Designing a nanobody against a Roseobacter DUF4123 protein

The target was a DUF4123 domain-containing protein from Roseobacter, possibly just one domain of it.

Target sequence: MSNDLASLFPHDPVKAQRDDRLRTLLFDLPDTADGDPIRSYLLLDAAAAPEIATYALAFPEPASCLFDGDAYEDLADVAPWVIQIDPFGDALDWYLDRGWGQNWGVFVQTALPLARLKTRLKSHLYVSSEDQGKMFFKFYRPRTLRDYLHAFEPEQLSNFFFKLEAYVVEGADVNEAMKFSCDTEGSLLRETLNLRPDA

Starting nanobody, numbered sequentially along the chain: QVQLQESGGGLVQAGGSLRLSCAASRSVSRYFDVNWYRQPPGMQRELVATINLFGDTNYADSVKGRFTISRDRARNTVYLQMNSLKPEDTGVYYCNAEDYDFRSDTIDSYWGQGTQVTVSS

Computed backbone of the complex, before any changes:
């Protein structure tokens, strides 16, 4: 547990209300249709801030870099990292204090355990376009998700969301979150969620 | 700043084998794609084989099952093993590396000078 009482102290009631609503969005989740519990994971772009790679393994929460082997040795400080977050864990507190609204990363909601989620997410880093070209897709960046998911064809979206229930990202305004999911027809579903009732 | 040097080309009879090497001045693990292209006489340069950041490989249909791309990080080298060579495989073979800068989102492309492969009947 963290000894940093200042990060848990509600001396900013606006931020505290925003954080509380975001925690509800991330952790008050139904089971899948098969009855499996859904978890939230934090997916971070280490290229966005130097502290991300420094702290990704500093918390008790399980975490992994999406690159491994020689790619990890060469690129870990600019790679995507995934952390299994807890509602009362230090990793989430750190992110809410430092990263929300800073284009650091996205949340992924899934019933998959960390090891299987890592394998699934790695498969999305190289994607094929309809023109048969391969491209590197940085789905772990909030702006990239907001700007590019609508351009995917239904089959591409169905594949992207296979075994993944939703992505939750910061909006253009820190008081909003956006939730992306895919229906059974391959259509993108998006919701904008107000993190402050009076805003 | 990345320098690539191809070697291993030459004259070989149909049905024979050659192994091309692409030696890099920096670790080959930092490149997103390392590619072999070839340019047959009087024709456009065409992609032959690729190996990506994670070690996944892909091949042109004309060489599948006969060519194998691989890399050796200790020797800082990417290889193209070419078996069951045909006269149609004749051309200049080029090594290409595409280096993606995660901070700037730019791609820098580097090319070797090429090595000649000639497959005689």
């Amino acid at each position: 547990m963290s000894n940093d009482l200042a990060s848990l102290f509600p001396h900013d009631p606006v931020k505290a209300q925003r954080d509380d609503r975001l925690r509800t969005l991330l952790f008050d989740l139904p089971d899948t249709a098969d009855g499996d519990p859904i978890r939230s994971y934090l997916l971070l772009d280490a290229a966005a801030a130097p502290e991300i790679a420094t702290y990704a393994l500093a918390f008790p929460e399980p975490a992994s870099c999406l690159f491994d082997g020689d790619a990890y040795e060469d690129l870990a400080d600019v790679a995507p990292w995934v952390i299994q977050i807890d509602p009362f864990g230090d990793a989430l507190d750190w992110y809410l204090d430092r990263g929300w609204g800073q284009n650091w990363g996205v949340f992924v909601q899934t019933a998959l355990p960390l090891a299987r989620l890592k394998t699934r997410l790695k498969s999305h880093l190289y994607v094929s376009s309809e023109d048969q070209g391969k491209m590197f897709f940085k789905f772990y960046r909030p702006r990239t998700l907001r700007d590019y998911l609508h351009a995917f064809e239904p089959e591409q979206l169905s594949n992207f969301f296979f075994k993944l229930e939703a992505y939750v990202v910061e909006g253009a305004d820190v008081n909003e979150a956006m939730k992306f999911s895919c229906d059974t027809e391959g259509s993108l579903l998006r919701e904008t969620l107000n993190l402050r009732p009076d805003a | 700043q990345v320098q690539l040097q191809e070697s291993g080309g030459g004259l070989v009879q149909a049905g024979g084998s050659l192994r091309l090497s692409c030696a890099a001045s920096r670790s080959v693990s930092r490149y997103f794609d390392v590619n072999w292209y070839r340019q047959p006489p009087g024709m456009q340069r065409e992609l032959v084989a690729t190996i990506n950041l994670f070690g996944d490989t892909n091949y042109a249909d004309s060489v599948k099952g006969r060519f194998t791309i691989s890399r050796d990080r200790a020797r800082n080298t990417v290889y193209l093993q070419m078996n069951s060579l045909k006269p149609e495989d004749t051309g200049v073979y080029y090594c290409n590396a595409e280096d993606y800068d995660f901070r700037s989102d730019t791609i820098d492309s580097y090319w070797g000078q090429g090595t000649q492969v000639t497959v005689s009947s």

Every structure and binding effect here was computed, not measured.

Design 1. Phe32→Leu + Phe54→Trp was predicted to be very harmful. The binder's Phe54, in CDR2, had rested against target Phe67, Leu125 and Tyr126, while Phe32 in CDR1 only grazed that tyrosine. The mutant could not be placed reliably. Tryptophan may have been too bulky, though either mutation could have been responsible.

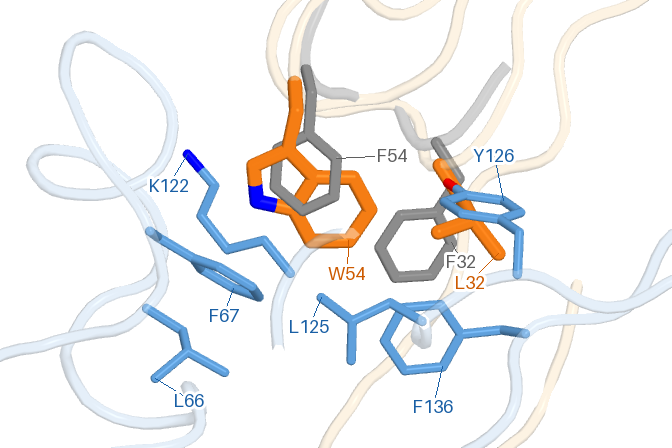
Phe32→Leu + Phe54→Trp near target Phe67, Leu125 and Tyr126, with old side chains gray, new ones orange and target residues blue. Throughout, dashed lines are the polar contacts of just the one model drawn; the description keeps to bonds found in a majority of the models.

Design 2. With Ser29→Phe + Leu53→Val, the nanobody was far less likely to bind, by the model. Its CDR2 Leu53 had nestled against target Phe67, Ala71 and Leu75, with a backbone hydrogen bond to Tyr126; Ser29 in CDR1 had brushed target Asp74. No convincing complex formed. Valine may fall short of the hydrophobic patch, and phenylalanine may suit the acidic surface poorly.

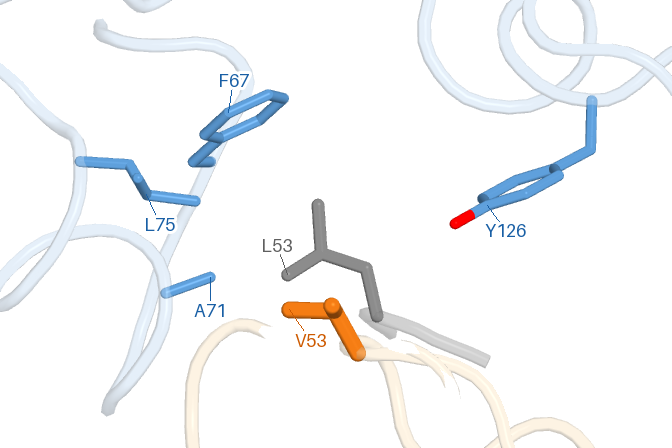
Leu53→Val, laid onto the parent's pose, with target Phe67, Ala71, Leu75 and Tyr126.

Design 3. Asn52→Val + Leu53→Phe, both in CDR2, was predicted to do serious harm. The binding orientation became uncertain. The binder's Asn52 had leaned on target Tyr126, so losing its amide could have mattered, as could replacing its neighbor's flexible leucine with a rigid ring.

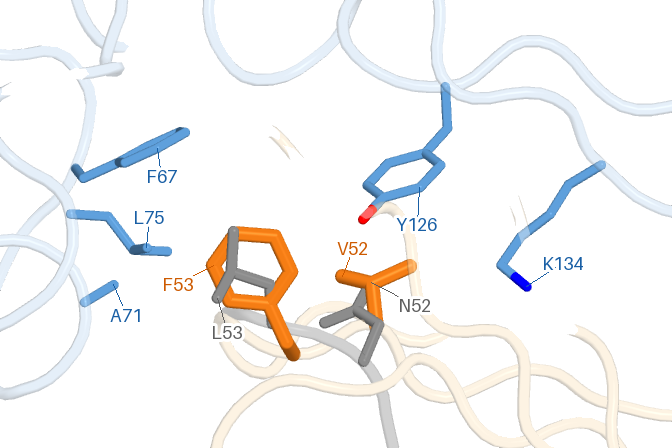
Asn52→Val + Leu53→Phe beside target Phe67, Leu75 and Tyr126.

Design 4. Phe102→Tyr was predicted to be harmless but no help, so the parent sequence stayed. This CDR3 phenylalanine had sat among target Phe67, Leu75, Val78 and Phe136, its backbone hydrogen-bonded to Lys138 and Arg141. The mutant bound differently in the model, with the tyrosine hydrogen-bonding to target Asp45 and Arg141 and lying against Ala47 and Ala48. Its hydroxyl may have preferred these more polar surroundings.

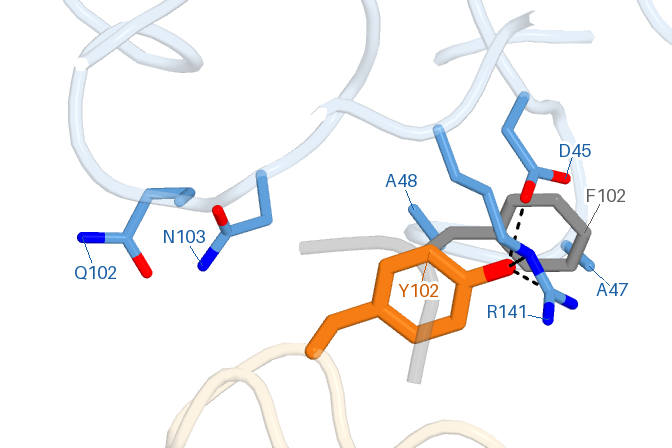
Phe102→Tyr with target Asp45, Ala47, Ala48 and Arg141, the old binder laid onto the new pose.

Design 5. Arg30→Met + Val34→Met made binding much less likely, by the model, and left no dependable pose. In CDR1, Arg30 had only skimmed target Asp74, and Val34 had no lasting target contact. Such sparse contacts don't explain the result, though lost charge attraction or disturbed loop support might.

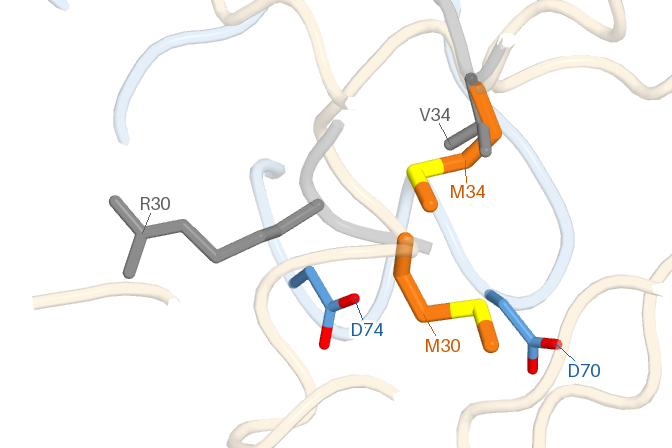
Arg30→Met + Val34→Met, laid onto the parent's pose, near target Asp70 and Asp74.

Design 6. Tyr100→Met + Thr106→Ile was predicted to be helpful, and this CDR3 pair entered the parent sequence. The binder's Tyr100 had hardly reached target Lys138, whereas Met100 settled against target Phe136. A flexible, nonpolar chain plausibly suits that aromatic face. Binder position 106 made no steady contact before or after, leaving its contribution unknown.

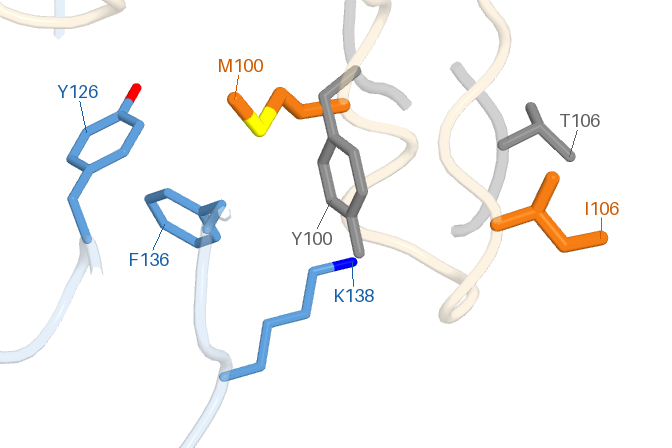
Tyr100→Met + Thr106→Ile with target Tyr126, Phe136 and Lys138.

Design 7. Asp33→Ser alone made the nanobody more likely to bind, by the model, and was kept. The CDR1 aspartate had touched and hydrogen-bonded to target Tyr126; serine did neither. Elsewhere, binder Ser27 and Ser29 gained hydrogen bonds to target Asp74, and Ser29 met Asp70, while binder Tyr31 left target Leu75 and binder Phe54 left Ala71. Shedding the charge may have let the loop settle nearer the acidic helix.

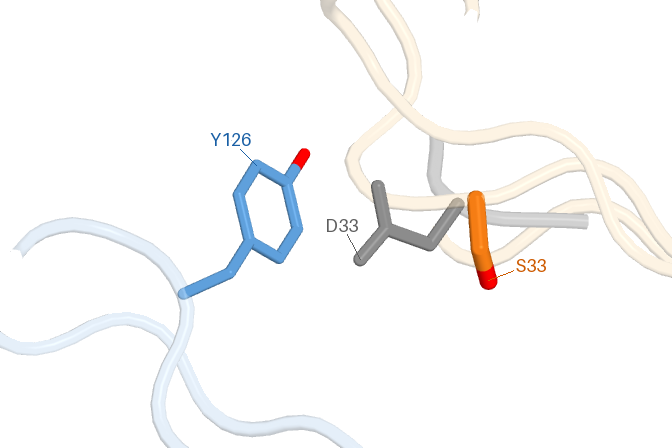
Asp33→Ser beside target Tyr126.

Design 8. For Asp101→Tyr + Phe102→Trp, the prediction was severe harm. In CDR3, Trp102 kept the phenylalanine's partners, and Tyr101 grazed target Lys138 just as aspartate had. Binder Met100 slipped off that lysine, while framework Arg73 gained a salt bridge to target Glu73. These shifts hardly explain the drop; crowding or lost negative charge may have contributed.

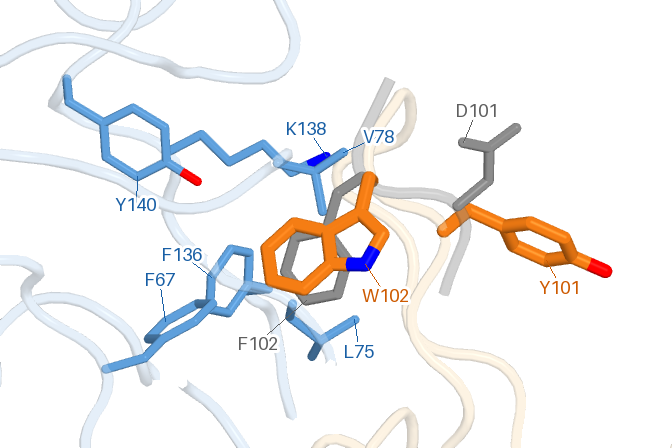
Asp101→Tyr + Phe102→Trp among target Phe67, Leu75, Val78, Phe136 and Lys138.

Design 9. Phe32→Leu + Val34→Thr, in CDR1, was predicted to help and was carried forward. Leu32 retained the backbone hydrogen bond to target Tyr126 and contact with Phe136 that Phe32 had by then acquired, but stopped packing against Tyr126 and Met135. Thr34, like valine, stayed clear of the target. Binder Phe102 gained contact with target Lys138, while Ser29 and Arg30 let go of target Asp74. Leucine's acceptance here casts suspicion on Trp54 in design 1, although the parent sequence differed.

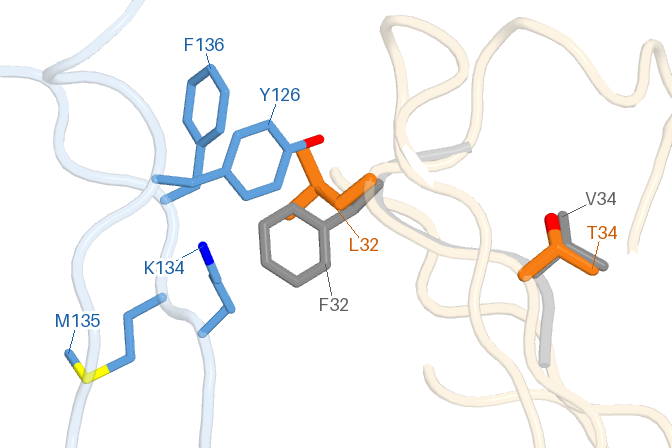
Phe32→Leu + Val34→Thr with target Tyr126, Met135 and Phe136.

Design 10. On its own, Ser29→Phe left the nanobody far less likely to bind, by the model. The serine had lain against target Asp70, and the mutant found no reliable placement. A large hydrophobic ring probably fits badly on this acidic edge, which might also account for design 2.

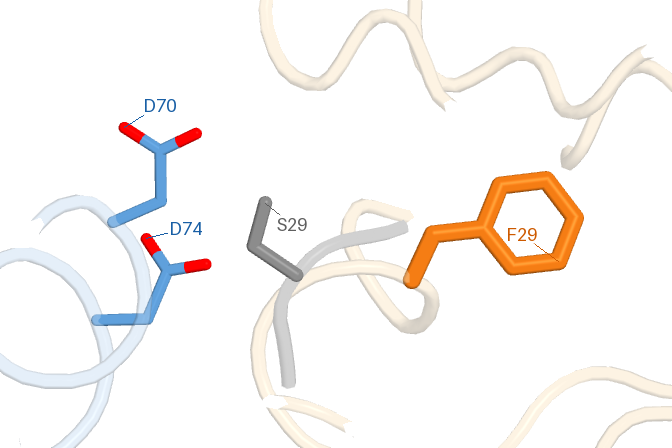
Ser29→Phe, laid onto the parent's pose, beside target Asp70 and Asp74.

Design 11. Tyr31→Phe + Phe54→Leu was predicted to be helpful and became the parent sequence. Leu54 touched the same target residues as phenylalanine: Phe67, Lys122, Leu125 and Tyr126. Neither ring at CDR1 position 31 held a steady contact, but neighboring Arg30 regained target Asp74, adding a backbone hydrogen bond. Leucine may fill its site with less strain, though the credit cannot be divided.

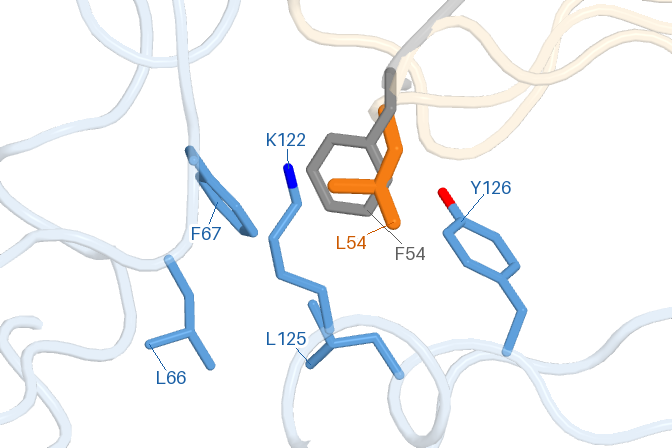
Phe54→Leu against target Phe67, Lys122, Leu125 and Tyr126.

Design 12. Ser27→Asn + Leu53→Tyr was predicted to be highly harmful. Binder Ser27 had hydrogen-bonded to target Asp74, and Leu53 had covered target Phe67, Ala71, Leu75 and Tyr126. As in design 3, a ring at position 53 came with an uncertain pose, hinting at limited room, but again a second mutation was present.

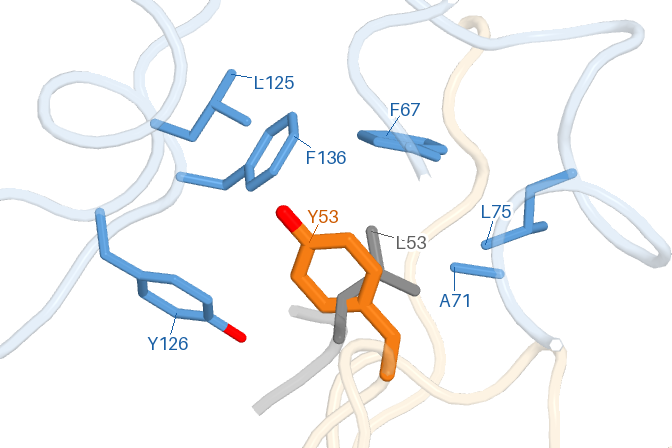
Leu53→Tyr with target Phe67, Ala71, Leu75 and Tyr126.

Design 13. By the model, Leu53→Met + Phe102→Met was less likely to bind. Both methionines preserved the backbone hydrogen bonds, but Met53 no longer packed against target Ala71 or Tyr126, and Met102 missed target Leu75. Binder Arg103 also lost its salt bridge to target Asp77. Slender chains apparently filled the hydrophobic patch less completely.

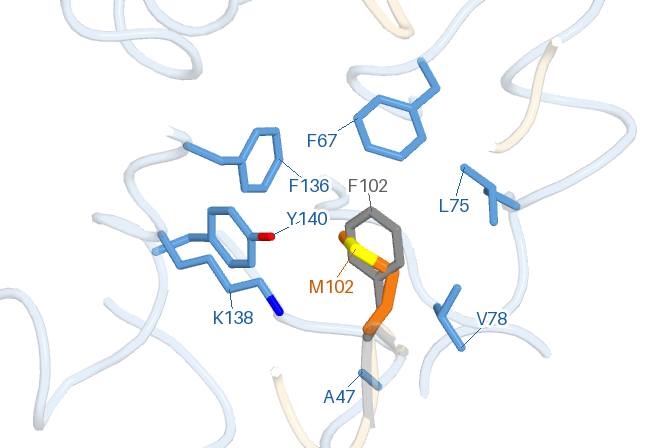
Phe102→Met among target Phe67, Leu75, Val78 and Phe136.

Design 14. Ser27→Gly + Asn52→His proved harmful in the prediction. Glycine gave up the hydrogen bond to target Asp74. His52 kept target Tyr126 and reached Lys134, which also formed a salt bridge with binder Asp56. Binder Ser29 replaced Arg30 in hydrogen-bonding to target Asp74, and Leu54 lost target Lys122. The new contacts seemingly did not repay the losses.

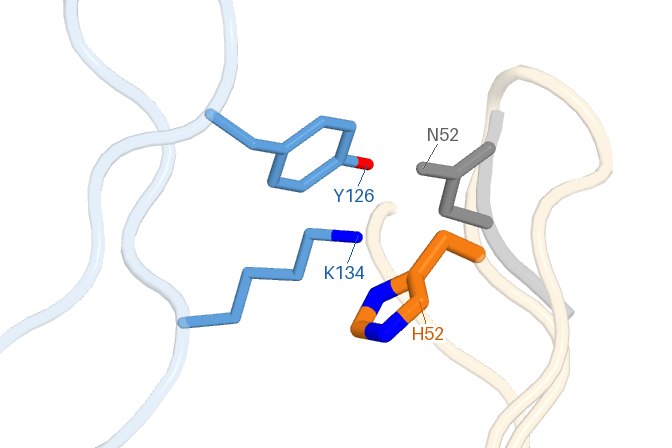
Asn52→His beside target Tyr126 and Lys134.

Design 15. Binding was much less likely with Ser27→Arg + Asp105→Trp, by the model. Arg27 turned a hydrogen bond to target Asp74 into a salt bridge, but in CDR3, Trp105 merely lay against target Lys138 and Arg141, where aspartate had paired with both charges. The backbone bonds from binder Phe102 to target Arg141 and from binder Arg30 to target Asp74 also vanished. Losing the acid was the likeliest cause.

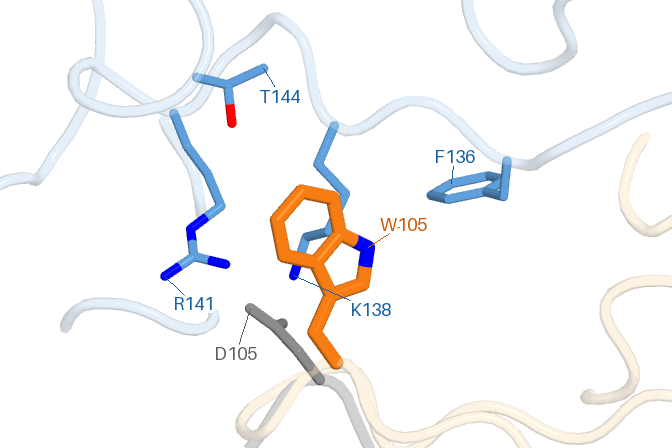
Asp105→Trp against target Lys138 and Arg141.

Design 16. Asn52→Gln + Leu54→Trp was predicted to be strongly harmful. Gln52 still touched target Tyr126, and Trp54 kept target Phe67, Leu125 and Tyr126 but lost Lys122. Binder Arg30 lost its backbone bond to target Asp74, while Asp105 packed against target Lys138. Together with design 1, this suggested that tryptophan is oversized here, though it was never tried alone.

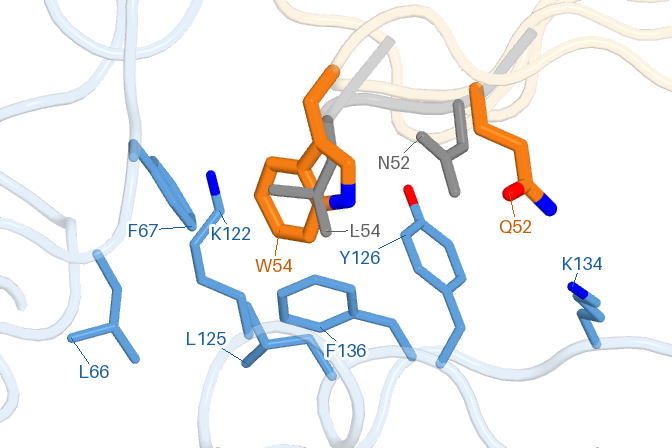
Asn52→Gln + Leu54→Trp with target Phe67, Lys122, Leu125 and Tyr126.

Design 11 was the best overall, far more likely to bind than the start by the model, with a confidently predicted interface. It carried Tyr31→Phe + Phe32→Leu + Asp33→Ser + Val34→Thr + Phe54→Leu + Tyr100→Met + Thr106→Ile.

Final sequence: QVQLQESGGGLVQAGGSLRLSCAASRSVSRFLSTNWYRQPPGMQRELVATINLLGDTNYADSVKGRFTISRDRARNTVYLQMNSLKPEDTGVYYCNAEDMDFRSDIIDSYWGQGTQVTVSS

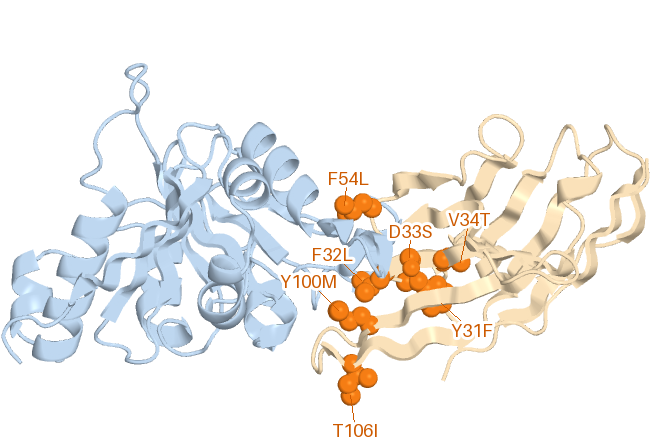
The final complex, with the target pale blue, the binder pale orange and side chains that differ from the start as orange spheres.

The predictions favored well-fitted hydrophobic side chains over the target's Phe67, Leu75, Tyr126 and Phe136: leucine at binder positions 32, 53 and 54, methionine at 100 and phenylalanine at 102. Binder backbone hydrogen bonds secured this core, from 32 and 53 to target Tyr126 and from 102 to target Lys138 and Arg141.

Around the core, the model favored matched polarity. Binder Asp105 paired with target Lys138 and Arg141, and binder Arg103 with target Asp77. The binder's Ser27, Ser29, Arg30 and framework Arg73 faced target Asp70 and Asp74, while Asn52 rested on target Tyr126. Serine was preferred to aspartate at binder position 33.

The clearest thing to avoid was phenylalanine at binder position 29. On the weaker evidence of paired mutations, the predictions also disfavored rings at 53, tryptophan at 54 or 102, and losing the acid at 105.